The target was a bacterial DUF6855 domain-containing protein: MARPKTAAKPPKSHSVTYGSGTPDDPWILKTPTLTSDYQAWRDESASPPALVVQVGTTKLSYQLRCVDDLAAMLKAHGDWVPLGTSDEGKPTADGTVEAWARSPKNPVKGYYGLRKGYRGRFANYVPPVLELLGLVELEHQPRNNRVRLAPKGDR

The starting binder was a nanobody, numbered sequentially along its chain: QVQLVESGGGVVQTGDSLMLSCTVSGHTSNAVNYGWFRQTPRKQREFVAAIRASNDLEIYGNSVKGRFTVSRDNAKNMVYLRMNSLKPEDTAVYFCAVLRRSGLPPFVAENYDYWGQGTQVTVSS

Here is the predicted structure of the unmutated complex.
């Protein structure tokens, strides 16, 4: 018979947990749709240096430079870019983050992903890292999310 | 320019809850993040939590995850920090701050452009 107190209900939010981004203190993030948690950390001892992603028991690995390179691509694009998340080897539409992340025209001339068989899904796991770092705005809808470079603040 | 004033600090017991408020005034339309930091006499300011102005993304330090909640009320120009399950280790001066420059990590104190004067929280064992 109790009635909920709707007037004080906070807006729906998403949250991430800040860590140092090391294996012992990883970033804890949500996928763009906010439906799954995952961990991410930098492994600067890897060759090339890597952004490591742990989703349950599955580990993925991306060249660490992808953080800067994605930000640069979004800056040059100047507008929202759809994510286009897809597994390695599966189709993704031209003009998406996923397509760019495996394109021969990107700065690494191919997949940023480093683990064969698990080189895709870049657009699912890398944009939230840039969001945590303050570099991008990322949509959080059930489908068809987009990302753009964060707008400049006033000086 | 932006001015920030914290309130709600005080002396509490281990396990208690406390809510800090931050009144934000001035030119806030360009805010990117609002942050909470804390400082003890022997340490640099520690990141506690932040909330992004554009979409209310909440970011927390590991030491406060699950215990603290950051929130804001845009209509009132308020930012809040609800602190639950307080521990003696949470004893510090708490500062709110605003970051106005895009592309900077919100958990680095040096990136914040304007700071409040701070409010003391003391947690007794």

All structures and effects on binding here are computed predictions, presumably reasonable but never measured.

The first step combined Ser102Gly and Pro105Ala in the binder's CDR3, and predicted affinity fell sharply from that of the starting design, the initial reference. Ser102 had hydrogen-bonded to the backbone of target Pro151 and rested against target Lys152, while Pro105 had grazed target Leu133. The variant could not be placed reliably. Losing the hydroxyl or loosening the loop may have been responsible.

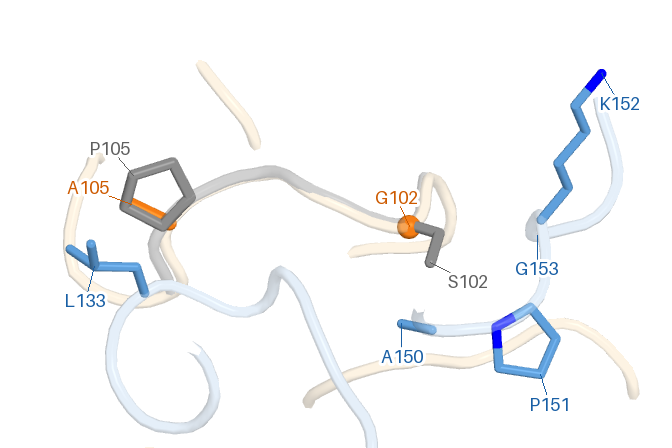
Ser102Gly and Pro105Ala overlaid on the reference pose, with old side chains gray, new ones orange, and target residues, including Leu133, Pro151 and Lys152, blue. The close-ups each come from a single predicted structure, whose polar contacts are dashed; the discussion ignores those that don't recur across predictions.

With Asn30Phe in CDR1 and Arg52Gln in CDR2 applied, predicted binding was reduced. Asn30 had lain against target Asp154, whereas Phe30 found no steady partner. Arg52 had hydrogen-bonded to the backbone of target Glu131, which the shorter glutamine only brushed. Elsewhere, binder Arg100 gained a backbone hydrogen bond with target Asp154, and binder Arg101 left target Arg155. Either substitution could have caused the decline.

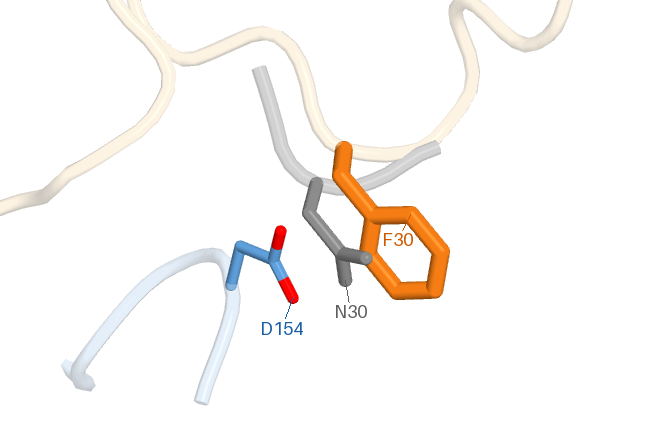
Asn30Phe beside target Asp154.

Modelled binding with Leu57Tyr, in CDR2, worsened greatly. Leucine had nestled against target His14, Val16 and Glu131, but the tyrosine variant had no dependable binding geometry, leaving no new contacts to explain the loss.

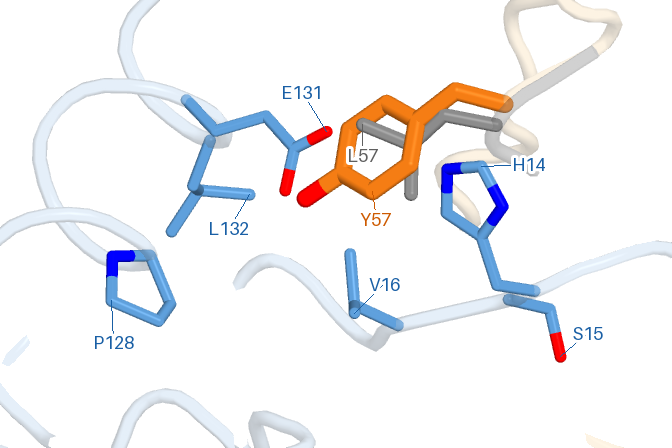
Leu57Tyr among target His14, Val16, Glu131 and Leu132.

Carrying Leu57Tyr and Glu58Gly, the binder formed a much weaker predicted interaction than the reference. Glu58 had made backbone hydrogen bonds with target His14 and Val16 and leaned on target Ser15. No clear pose emerged, and flexible glycine may have been a poor support for this strand-like pairing.

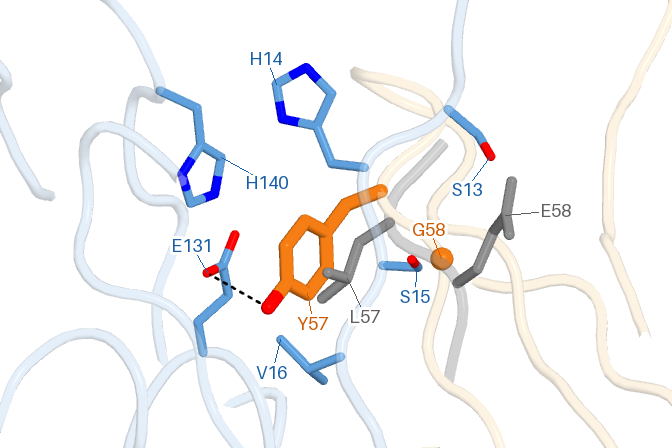
Leu57Tyr and Glu58Gly near target His14, Ser15, Val16 and Glu131.

The Asp56Phe and Glu58Lys variant was predicted to be a far weaker binder than the reference. Asp56 had only skimmed target Ser13 and His14, next to the backbone pairing of binder Glu58. The variant's placement was uncertain, and the effects of an added ring and a reversed charge in CDR2 could not be separated.

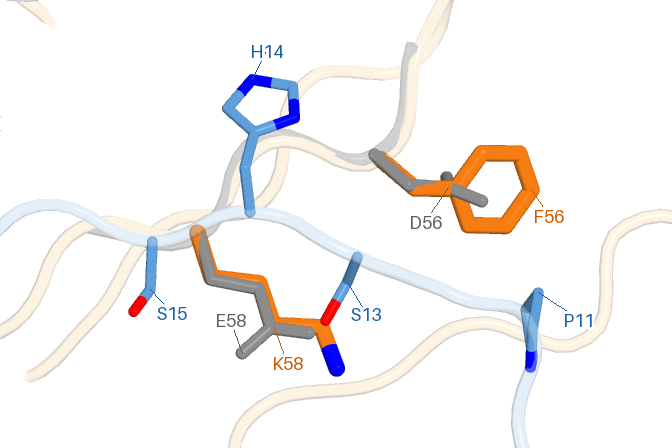
Asp56Phe and Glu58Lys overlaid on the reference pose near target Ser13, His14 and Ser15.

The next step paired Leu57Tyr with Glu58Ile, and predicted affinity increased. Tyr57 kept leucine's contacts and also reached target Leu132, touching it and hydrogen-bonding to its backbone. Ile58 retained the contact with target Ser15 and the backbone bond to Val16, though not that to His14. Binder Arg52 lost its bond to target Glu131, and binder Arg101 moved away from the like-charged target Arg155.

Tyrosine had fared badly beside glutamate or glycine, so its value depended on its neighbour. Isoleucine, being beta-branched, favors an extended backbone and perhaps held the ring in a useful position. This variant became the reference.

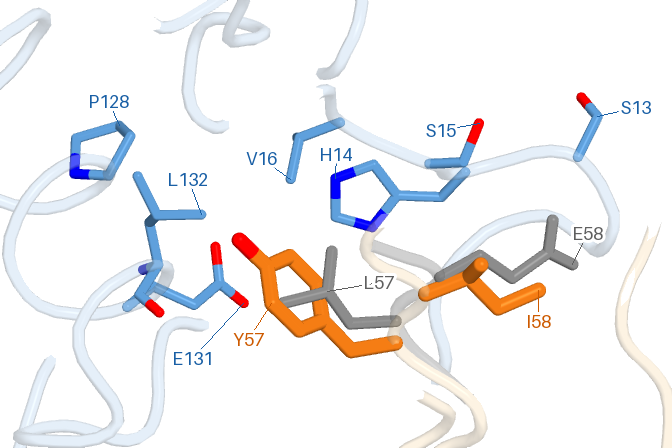
Leu57Tyr and Glu58Ile with target His14, Ser15, Val16, Glu131 and Leu132.

With Phe107His applied in CDR3, computed binding was greatly reduced. Phenylalanine had covered a hydrophobic patch formed by target Tyr18, Leu132 and Leu133. Histidine still touched Tyr18 and hydrogen-bonded to it, but lost both leucines, while binder Arg101 again approached target Arg155. A polar bond apparently could not replace the nonpolar packing.

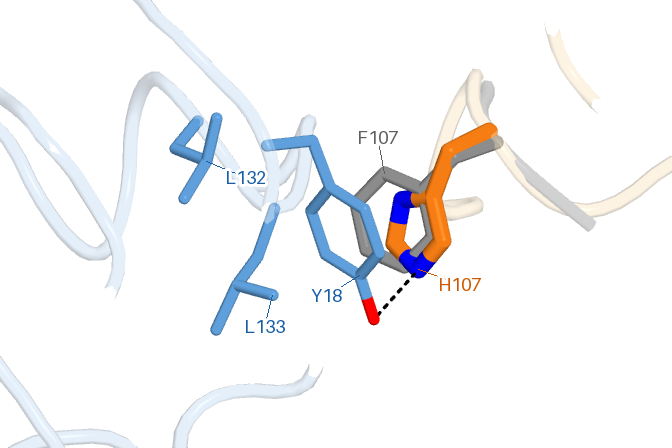
Phe107His with target Tyr18, Leu132 and Leu133.

Predicted binding with Ile58Leu worsened. Leucine preserved the contact with target Ser15 and the backbone bond to target Val16, so local contacts did not explain the result. Binder Ser102 gained contact with target Lys152, but binder Asn62 lost its backbone bond to target Tyr18, suggesting that beta-branching had helped align the paired segment.

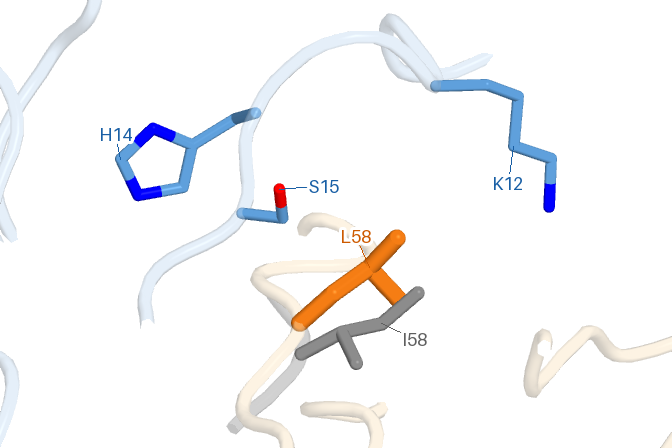
Ile58Leu near target Lys12, His14 and Ser15.

Carrying Ile58Val and Phe107Val, the binder was expected to interact far more weakly than the reference. It adopted no trustworthy pose. Valine kept the branching at binder position 58, but at 107 it was probably too short to span target Tyr18, Leu132 and Leu133. Neither substitution was tested alone.

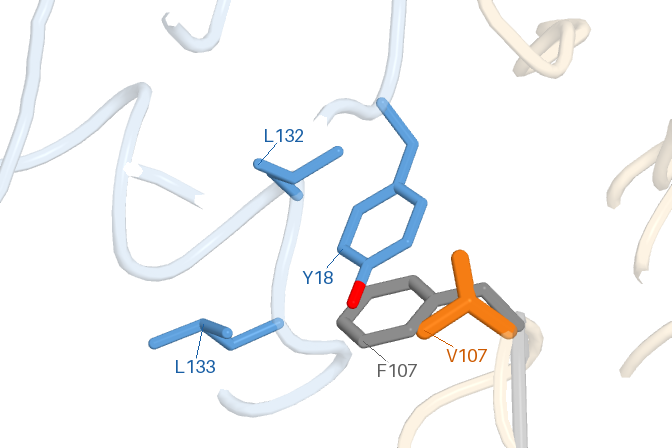
Phe107Val overlaid on the reference pose beside target Tyr18, Leu132 and Leu133.

The variant with Ile59Leu in CDR2 and Leu104Gln in CDR3 was a much weaker predicted binder than the reference. Leu59 kept isoleucine's contacts with target Val16, Tyr18 and Leu132 and added Thr17. Binder residue 104 only grazed target Leu133 and Gly134, both before and after. These contacts did not account for so large a loss.

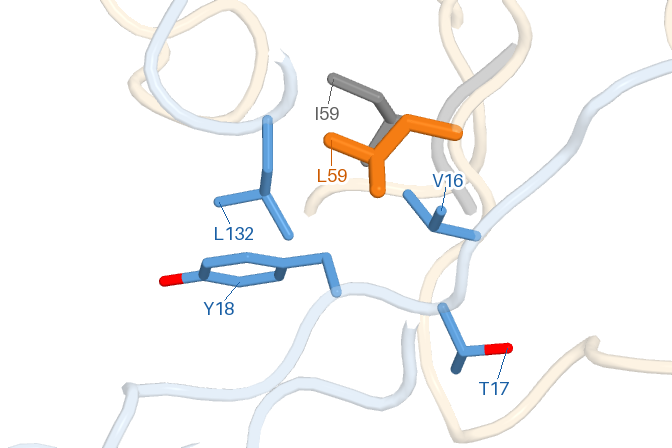
Ile59Leu among target Val16, Thr17, Tyr18 and Leu132.

The Phe107Leu variant's computed affinity decreased steeply. Where phenylalanine had bridged target Tyr18, Leu132 and Leu133, leucine yielded no reliable arrangement. Hydrophobicity alone thus seemed insufficient. Taken with the histidine result, this suggested a need for a large, nonpolar aromatic ring.

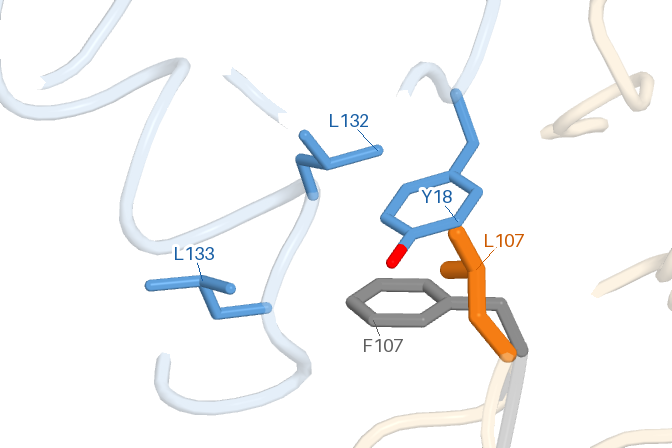
Phe107Leu overlaid on the reference pose beside target Tyr18, Leu132 and Leu133.

With Ser29Phe applied in CDR1, predicted binding was enhanced. Neither serine nor phenylalanine touched the target steadily, and the only contact gained was between binder Ser102 and target Lys152. The benefit may have been indirect, perhaps through loop shape. Ser29Phe joined Leu57Tyr and Glu58Ile in the new reference.

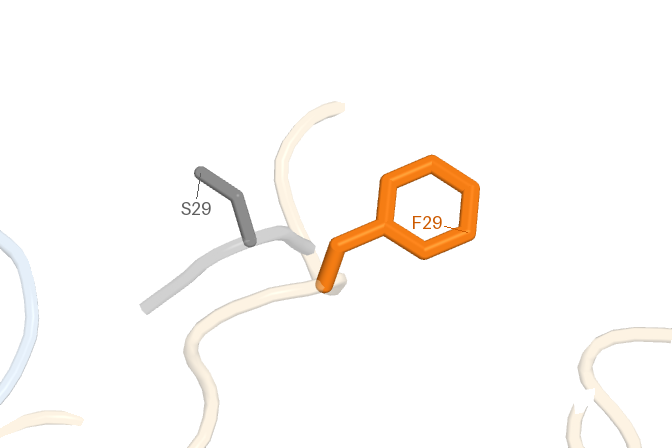
Ser29Phe, with no target residue near enough to be drawn.

Modelled binding with Ser54Ala and Ile58Leu, both in CDR2, worsened markedly. Alanine gave up serine's faint contact with target Glu137. Leu58 kept isoleucine's contacts and even added a backbone bond to target His14. The contacts left the size of the drop unexplained, although leucine had already been unfavorable here on its own.

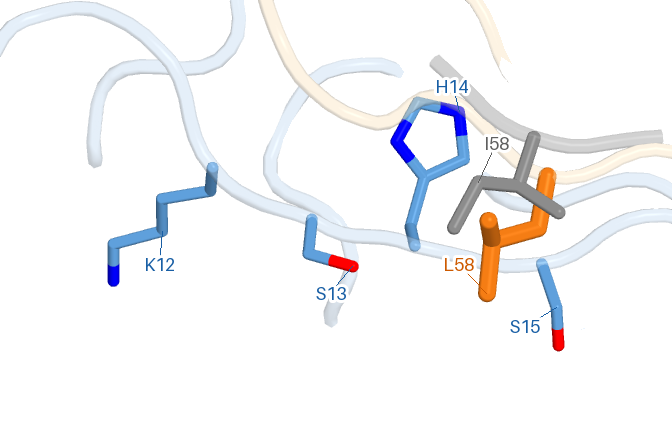
Ile58Leu alongside target Lys12, Ser13, His14 and Ser15.

Carrying Tyr57Lys, the binder formed a far weaker predicted interaction than the reference. Tyrosine had lain across target His14, Val16, Glu131 and Leu132, whereas the lysine variant could not be positioned with confidence. Despite the nearby target glutamate, a flexible, positively charged chain seemed a poor replacement for the ring.

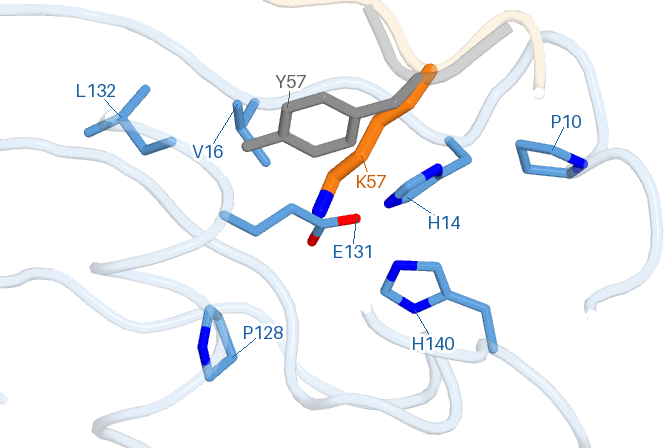
Tyr57Lys overlaid on the reference pose near target His14, Val16, Glu131 and Leu132.

The Tyr57Leu variant, which restored the original residue, was predicted to be a weaker binder than the reference. Leucine still met target His14, Val16 and Glu131, but lost both the packing and the hydrogen bond at Leu132. A new hydrogen bond from binder Asn55 to target Glu131 and a contact between binder Asp56 and target Ser13 apparently did not compensate. This step isolated the benefit of tyrosine once Ile58 was present.

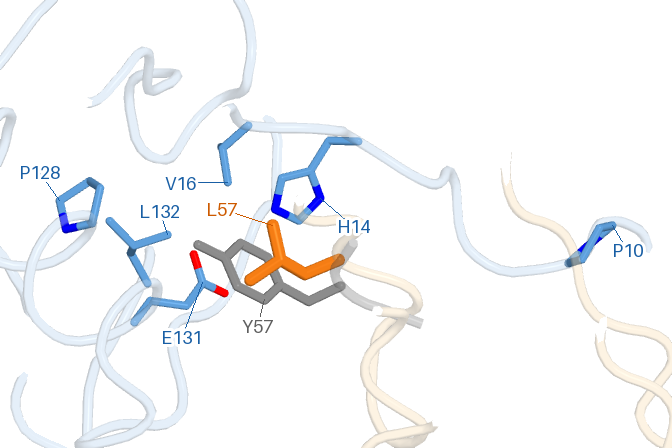
Tyr57Leu among target His14, Val16, Glu131 and Leu132.

The best design carried Ser29Phe, Leu57Tyr and Glu58Ile, had a confidently modelled interface, and was predicted to bind far better than the start: QVQLVESGGGVVQTGDSLMLSCTVSGHTFNAVNYGWFRQTPRKQREFVAAIRASNDYIIYGNSVKGRFTVSRDNAKNMVYLRMNSLKPEDTAVYFCAVLRRSGLPPFVAENYDYWGQGTQVTVSS

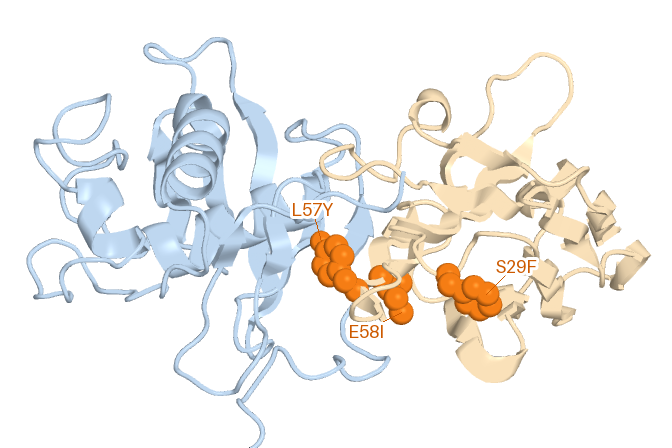
The final complex, with the target pale blue, the binder pale orange, and the Ser29Phe, Leu57Tyr and Glu58Ile side chains as orange spheres.

Overall, the predictions favored a binder that paired its backbone with target Val16 and Tyr18, through Ile58 and the framework residues Tyr60 and Asn62, and covered the hydrophobic surface of target Val16, Tyr18, Leu132 and Leu133. On the binder, that meant tyrosine at 57 together with beta-branched isoleucine at 58, nonpolar isoleucine retained at 59, and aromatic phenylalanine at 107. Phenylalanine was also preferred at 29, without steady contact. Polar contacts completed the interface: binder Ser102 bonded to the backbone of target Ala150 and Pro151, binder Gly103 to that of target Gly134, and binder Asn30 and Arg100 met target Asp154 with a hydrogen bond and a salt bridge, respectively.

The predictions disfavored smaller or more polar residues at binder position 107, lysine at 57, leucine at 58, and Tyr57 beside glutamate or glycine at 58. The paired substitutions at 102 and 105, 30 and 52, 56 and 58, and 59 and 104 were also unfavorable, although the share of each remained unknown.